Mutations in a minibinder against a Parcubacteria nucleotidyltransferase domain protein

Our target is the polymerase beta nucleotidyltransferase domain-containing protein from the Parcubacteria group.

Target sequence: MSSIQQKKLPEQELQRLGVDAVYLFGSQAEGVAGEASDIDVGILLKTPIPKPESVTSIYHALFNILSDSFDMSNFRTIDIVFLDRAPLELCFDVIQHGIVLYESSQTIRTEFEERVAALYRDFQPILKQFNEAVLEKI

Starting binder sequence: FPFMIWFLKNILRLLLAKLKAVAKIKPEKQKATDAMEREVYEALKDLKSSEEVIRLLLKMIAIIN

All structures and binding outcomes here are model predictions, and experiments might show something different.

Trial 1. The mutation p.Ile61Phe leaves the binder, by prediction, about as good as the starting design, our first reference. In binder helix 3, Ile61 rests against target Gln129 and Phe130. The ring keeps both and reaches target Ala133, but binder Ile54, Leu57 and Ile64 each give up some packing. Gains and losses may cancel, and we keep isoleucine.

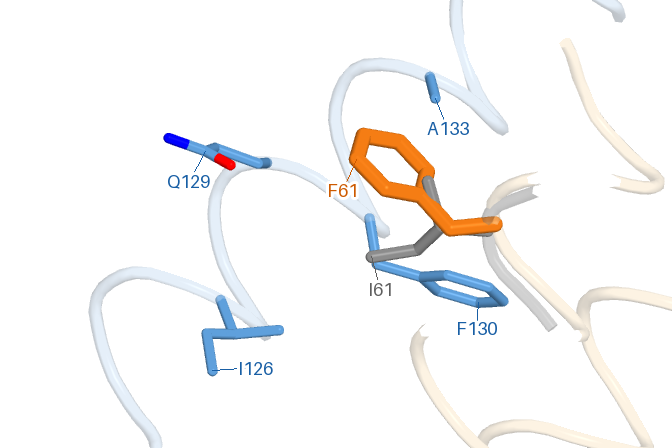
The p.Ile61Phe site, with the old side chain gray, the new one orange, and target Ile126, Gln129, Phe130 and Ala133 blue. Dashes in these pictures mark polar contacts in a single prediction; the description keeps to bonds found in a majority of the models.

Trial 2. As a result of p.Ile54Leu, predicted affinity is neither gained nor lost. This helix 3 position keeps target Phe123 and lets go of Ile126, while binder Leu57 picks up target Leu127 and Phe130. A differently branched side chain of the same size seems simply to redistribute the packing, and the reference stands.

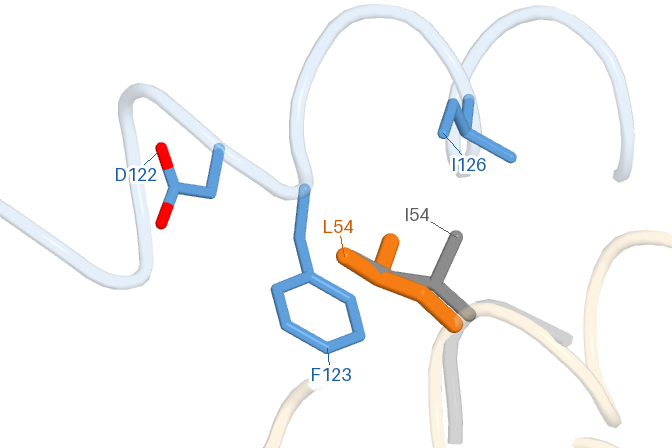
The p.Ile54Leu site with target Asp122, Phe123 and Ile126.

Trial 3. Benchmarked against the reference, the p.Phe3Ile variant ranks higher for predicted binding. Near the start of binder helix 1, isoleucine touches target Asp84 and Phe112, just as phenylalanine does. Elsewhere, binder Leu58 replaces Ile54 against target Ile126. A smaller side chain may sit more comfortably, though the contacts do not establish why. This variant becomes the reference.

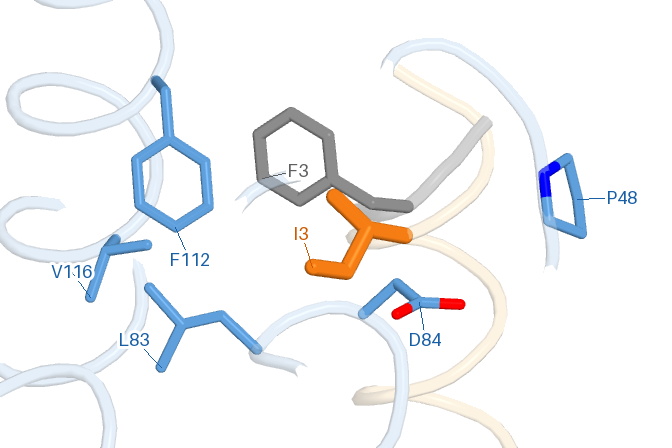
The p.Phe3Ile site with target Pro48, Asp84 and Phe112.

Trial 4. The mutation p.Leu19Arg leaves us with a far weaker predicted binder. Leu19, in binder helix 1, only grazes target Phe130, and the arginine variant cannot be placed reliably on the target. Perhaps the leucine supports the binder's own core, where a charge would be costly. Leucine stays.

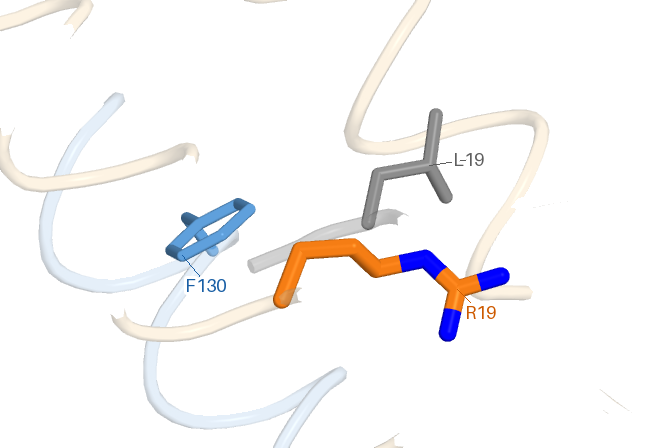
The p.Leu19Arg site with target Phe130.

Trial 5. As a result of p.Phe7Ile + p.Leu8Phe, predicted affinity drops. In binder helix 1, Phe7 lies against target Leu88, Cys91, Val116 and Leu119, while binder Leu8 meets target Phe123. The pair moves aromatic bulk along this hydrophobic surface, but the resulting complex is too uncertain to read. We cannot blame either mutation alone, and the reference holds.

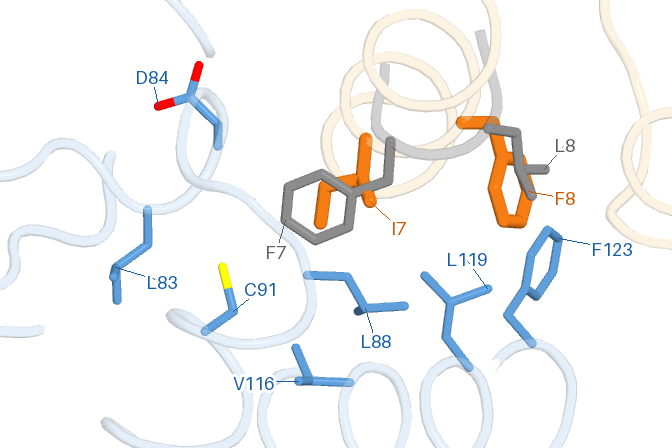
The p.Phe7Ile + p.Leu8Phe sites with target Leu88, Cys91, Val116, Leu119 and Phe123.

Trial 6. Set against the reference, the p.Leu15Trp variant ranks lower for computed binding. Leu15, midway along binder helix 1, nestles against target Leu127 and Phe130. The much larger indole may not fit there, although we have no trustworthy arrangement in which to check. We keep leucine.

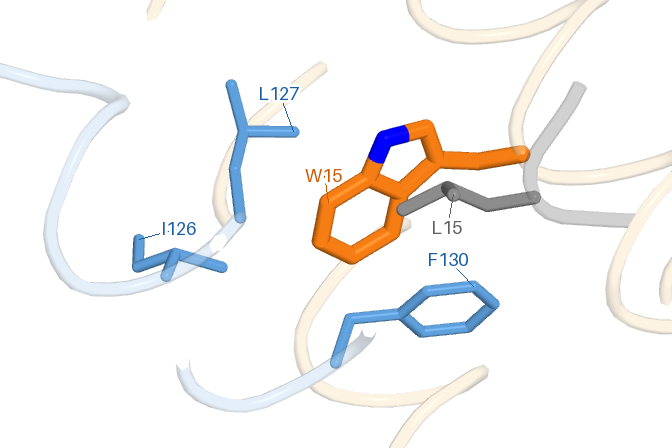
The p.Leu15Trp site with target Ile126, Leu127 and Phe130.

Trial 7. The mutation p.Ser50Trp leaves the binder weaker in the prediction. The small Ser50 of binder helix 3 sits against target Phe123. An aromatic partner might seem suitable for that ring, but there may be too little room. The variant's placement is uncertain, so crowding remains an inference, and serine stays.

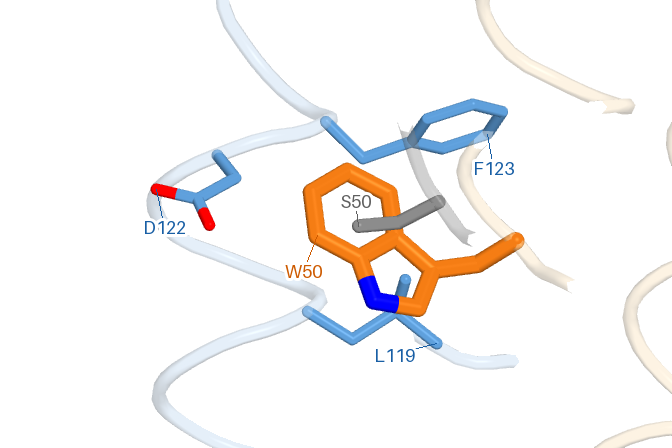
The p.Ser50Trp site with target Leu119, Asp122 and Phe123.

Trial 8. As a result of p.Ile54Lys, predicted affinity is gained. Binder Ile54 touches only target Phe123 in this reference. Lysine keeps that contact, lies along target Asp122 and forms a salt bridge with it. A hydrocarbon stem with a positive tip seems well suited to a ring beside an acid, offering something leucine cannot. We carry Lys54 forward.

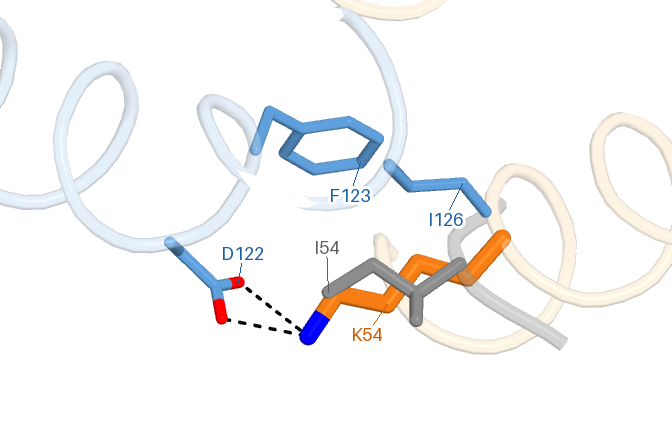
The p.Ile54Lys site with target Asp122, Phe123 and Ile126.

Trial 9. Compared with the reference, the p.Phe7Ile + p.Lys26His variant ranks higher for modelled binding, and both mutations are kept. Binder Ile7 retains target Leu119 but loses Leu88 and Cys91. In a binder loop, His26 preserves the lysine's packing against target Lys137 and the hydrogen bond to its backbone, probably with less charge repulsion. Binder Ile3, Met4 and Trp6 gain target Pro48, Leu119 and Pro50, respectively. Neither mutation earns the credit alone, though the result casts suspicion on p.Leu8Phe in trial 5.

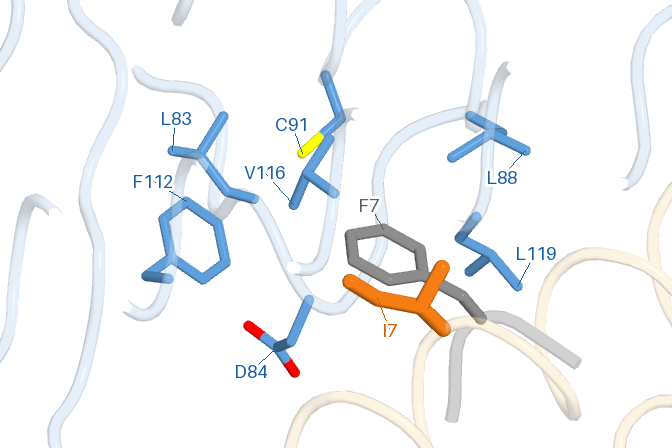
The p.Phe7Ile site with target Leu88, Cys91, Phe112 and Leu119.

Trial 10. The mutation p.Trp6Ala gives us a stronger predicted binder and a new reference. In binder helix 1, Trp6 covers target Pro48 and Pro50, whereas alanine keeps only Pro48. Binder Pro2, Ile3 and Met4 now reach target Pro48, Leu44 and Phe112, respectively, although some packing on target Leu119 and Phe123 disappears. Removing bulk may let the start of the helix settle closer.

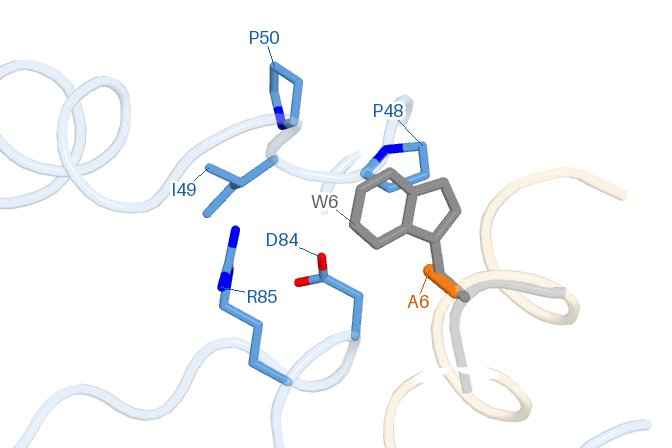
The p.Trp6Ala site with target Pro48, Pro50, Asp84 and Arg85.

Trial 11. With p.Leu58Gln, computed affinity is essentially unchanged. In this reference, Leu58 of binder helix 3 has no lasting contact with the target. Glutamine reaches target Ile126, binder Ile11 gains target Phe123, and binder Leu57 trades target Phe130 for Phe123. These shifts apparently bring no net benefit, so we keep leucine.

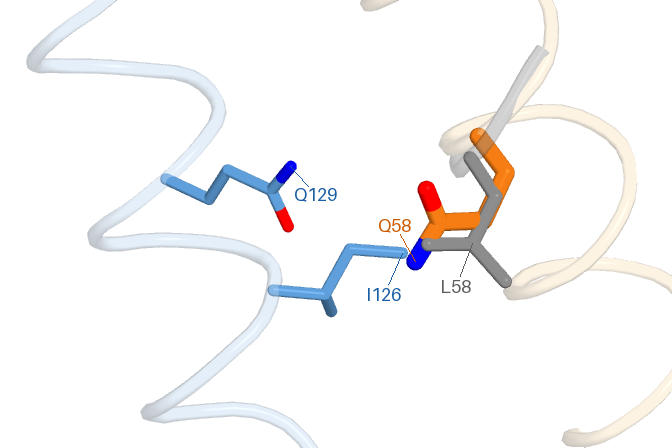
The p.Leu58Gln site with target Ile126 and Gln129.

Trial 12. Benchmarked against the reference, the p.Leu14Arg + p.Lys54Val variant ranks about equally for predicted binding. In binder helix 1, Arg14 keeps the leucine's contact with target Pro87 and adds a hydrogen bond to the backbone of target Arg85, while binder Asn10 shifts its bonding from the target backbone at Arg85 and Ala86 to Asp84. Binder Val54 loses the salt bridge and touches only target Phe123. One change may offset the other, and neither is kept.

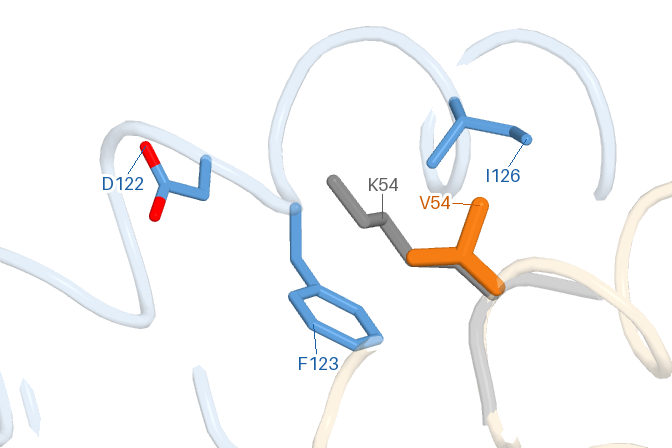
The p.Lys54Val site with target Asp122, Phe123 and Ile126.

Trial 13. The mutation p.Ile25Leu leaves an equally good binder in the model. At the end of binder helix 1, either side chain leans on Ile138, the target's last residue. This hydrophobic contact seems indifferent to branching, and the reference stands.

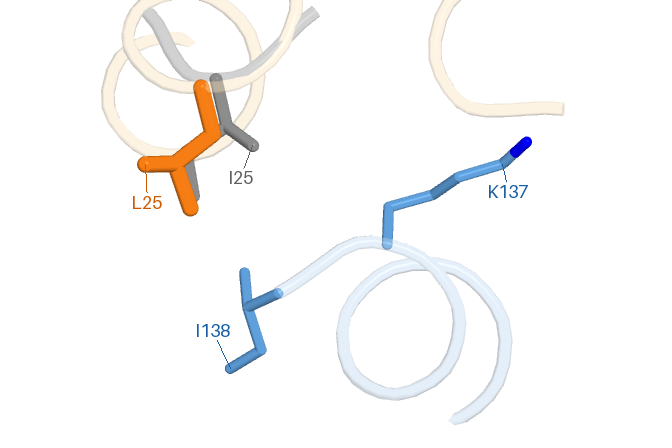
The p.Ile25Leu site with target Lys137 and Ile138.

Trial 14. As a result of p.Glu51Asp, expected affinity neither rises nor falls. Glu51, in binder helix 3, puts a negative charge near target Asp122. The shorter aspartate withdraws from it and finds no stable partner. That repulsion probably costs little, and glutamate stays.

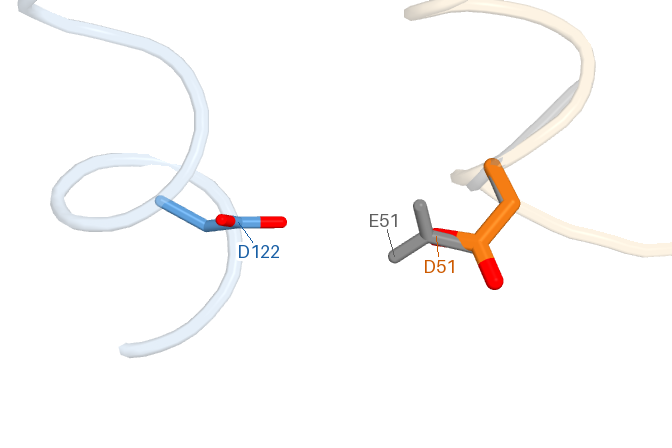
The p.Glu51Asp site with target Asp122.

Trial 15. Against the reference, the p.Phe1Ser variant ranks higher for predicted binding. At the binder's amino terminus, Phe1 lies against target Arg115, which serine merely brushes. Meanwhile, binder Ile3 gains target Lys46. As with p.Trp6Ala, shedding a ring may help its neighbours fit against the target loop. Ser1 joins the reference.

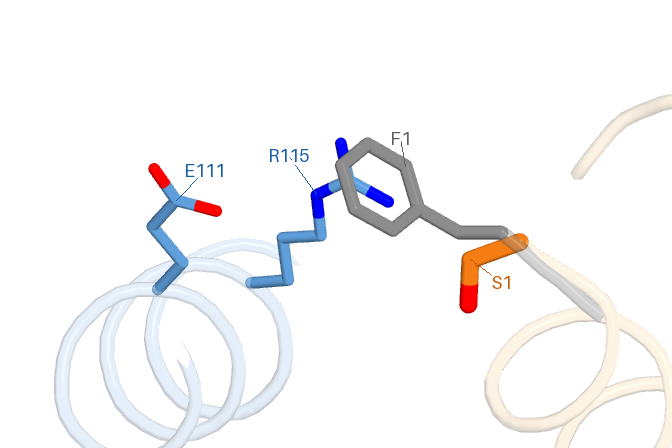
The p.Phe1Ser site with target Glu111 and Arg115.

Trial 16. The mutation p.Ile3Trp leaves the binder much weaker by prediction. Binder Ile3 fits among target Lys46, Thr47, Pro48, Asp84 and Phe112, and tryptophan retains only Phe112. Binder Met4 loses target Val116 and Leu119, and new packing farther along helix 1 does not make up the difference. With isoleucine also outranking phenylalanine, this pocket seems to prefer a compact aliphatic group. We keep Ile3.

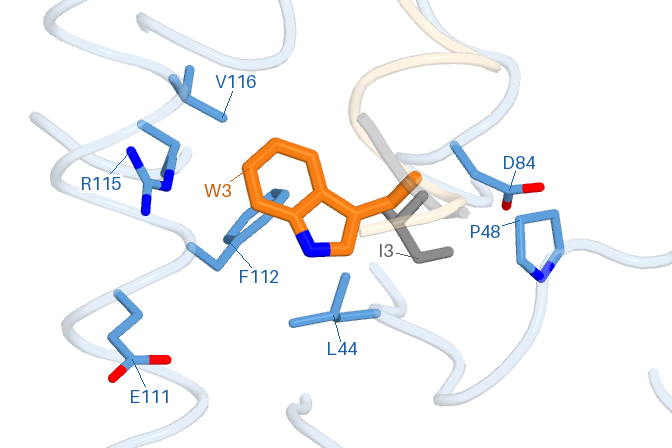
The p.Ile3Trp site with target Pro48, Asp84, Phe112 and Val116.

Trial 17. As a result of p.Leu58Gln, now in the binder carrying Ser1, predicted affinity is neither gained nor lost. Here both leucine and glutamine touch target Ile126, while binder Lys54, Leu57 and Ile61 shed some packing in the variant. The position again appears to tolerate a polar side chain without profiting from it, and leucine remains.

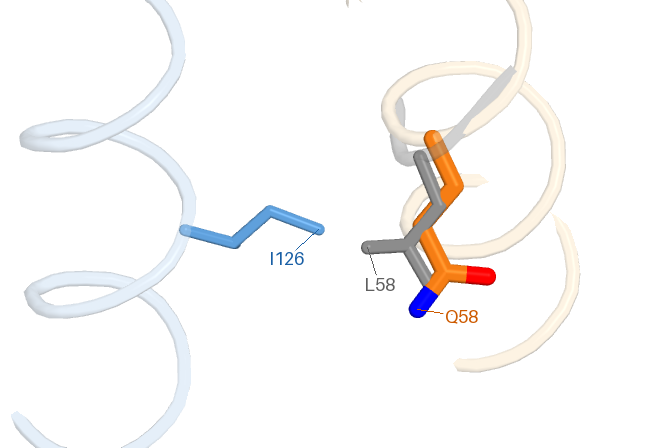
The p.Leu58Gln site with target Ile126.

Trial 18. Compared with the reference, the p.Asn10Phe variant ranks about level for computed binding. Asn10, in binder helix 1, touches target Arg85 and hydrogen-bonds to the target backbone at Arg85 and Ala86. Phenylalanine gives up those bonds and spreads across target Arg85, Ala86 and Pro87. Broader packing seems to repay the lost polar contacts, and we keep asparagine.

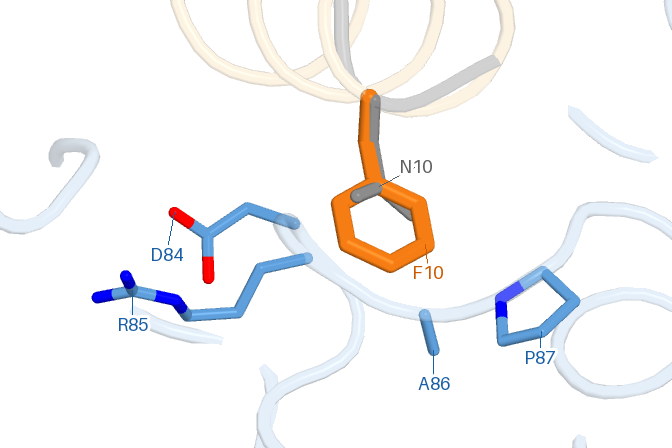
The p.Asn10Phe site with target Arg85, Ala86 and Pro87.

Trial 19. The mutation p.Ile61Val leaves the binder about as strong in the prediction. Valine still meets target Gln129 and Phe130 but no longer reaches target Ile126, which also loses binder Leu58 and gains binder Lys54. Taken with p.Ile61Phe, this suggests that the position accepts hydrophobic side chains of several sizes. Isoleucine stays.

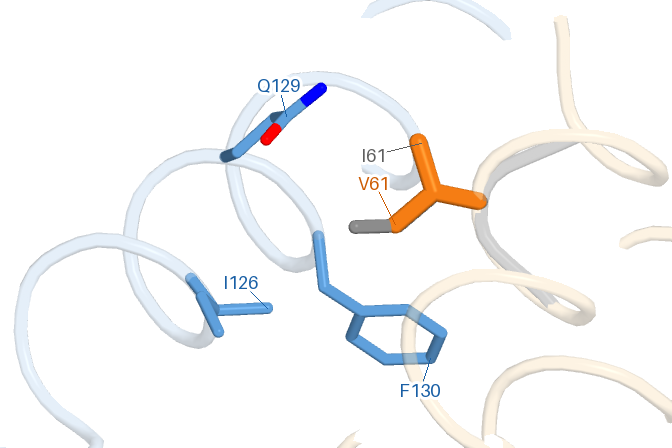
The p.Ile61Val site with target Ile126, Gln129 and Phe130.

The best design overall is therefore the reference from trial 15, carrying p.Phe1Ser + p.Phe3Ile + p.Trp6Ala + p.Phe7Ile + p.Lys26His + p.Ile54Lys. It is predicted to bind far better than the start, and its interface is modelled with confidence.

Final binder sequence: SPIMIAILKNILRLLLAKLKAVAKIHPEKQKATDAMEREVYEALKDLKSSEEVKRLLLKMIAIIN

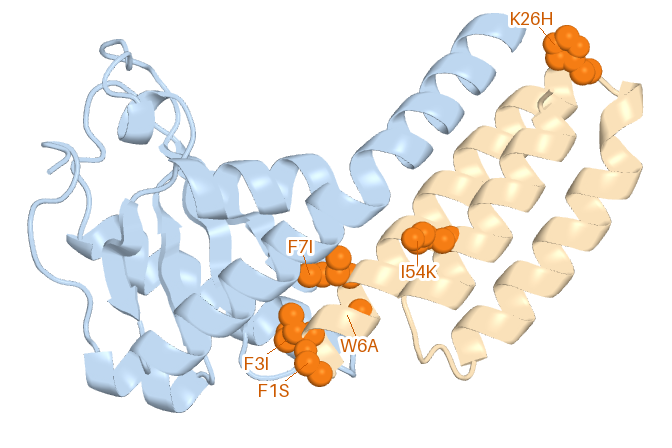
The whole final complex, with the target pale blue, the binder pale orange, and side chains that differ from the start as orange spheres.

So what does this target want from a binder? The predictions favor a long hydrophobic face, built mostly from medium-sized aliphatic side chains. Binder Met4, Leu8, Leu15 and Val22 in helix 1, with Val53, Leu57, Met60, Ile61 and Ile64 in helix 3, cover the target's helical surface from Phe112 to Val134, especially Phe123 and Phe130. At the binder's amino end, the favored pattern is isoleucine at position 3, between target Pro48, Asp84 and Phe112, flanked by small residues at binder positions 1 and 6. Binder Ile7 and His26 are supported only as a pair.

Along the edges, the predictions favor lysine at binder position 54, opposite target Asp122. Binder Lys18 hydrogen-bonds to target Asn131, and binder position 10 can either bond to the target backbone or pack against the same stretch. Binder positions 25, 51, 58 and 61 tolerate the alternatives tried. What the predictions advise against is an aromatic ring at binder position 3, tryptophan at 15 or 50, arginine at 19 and, less certainly, phenylalanine at 8.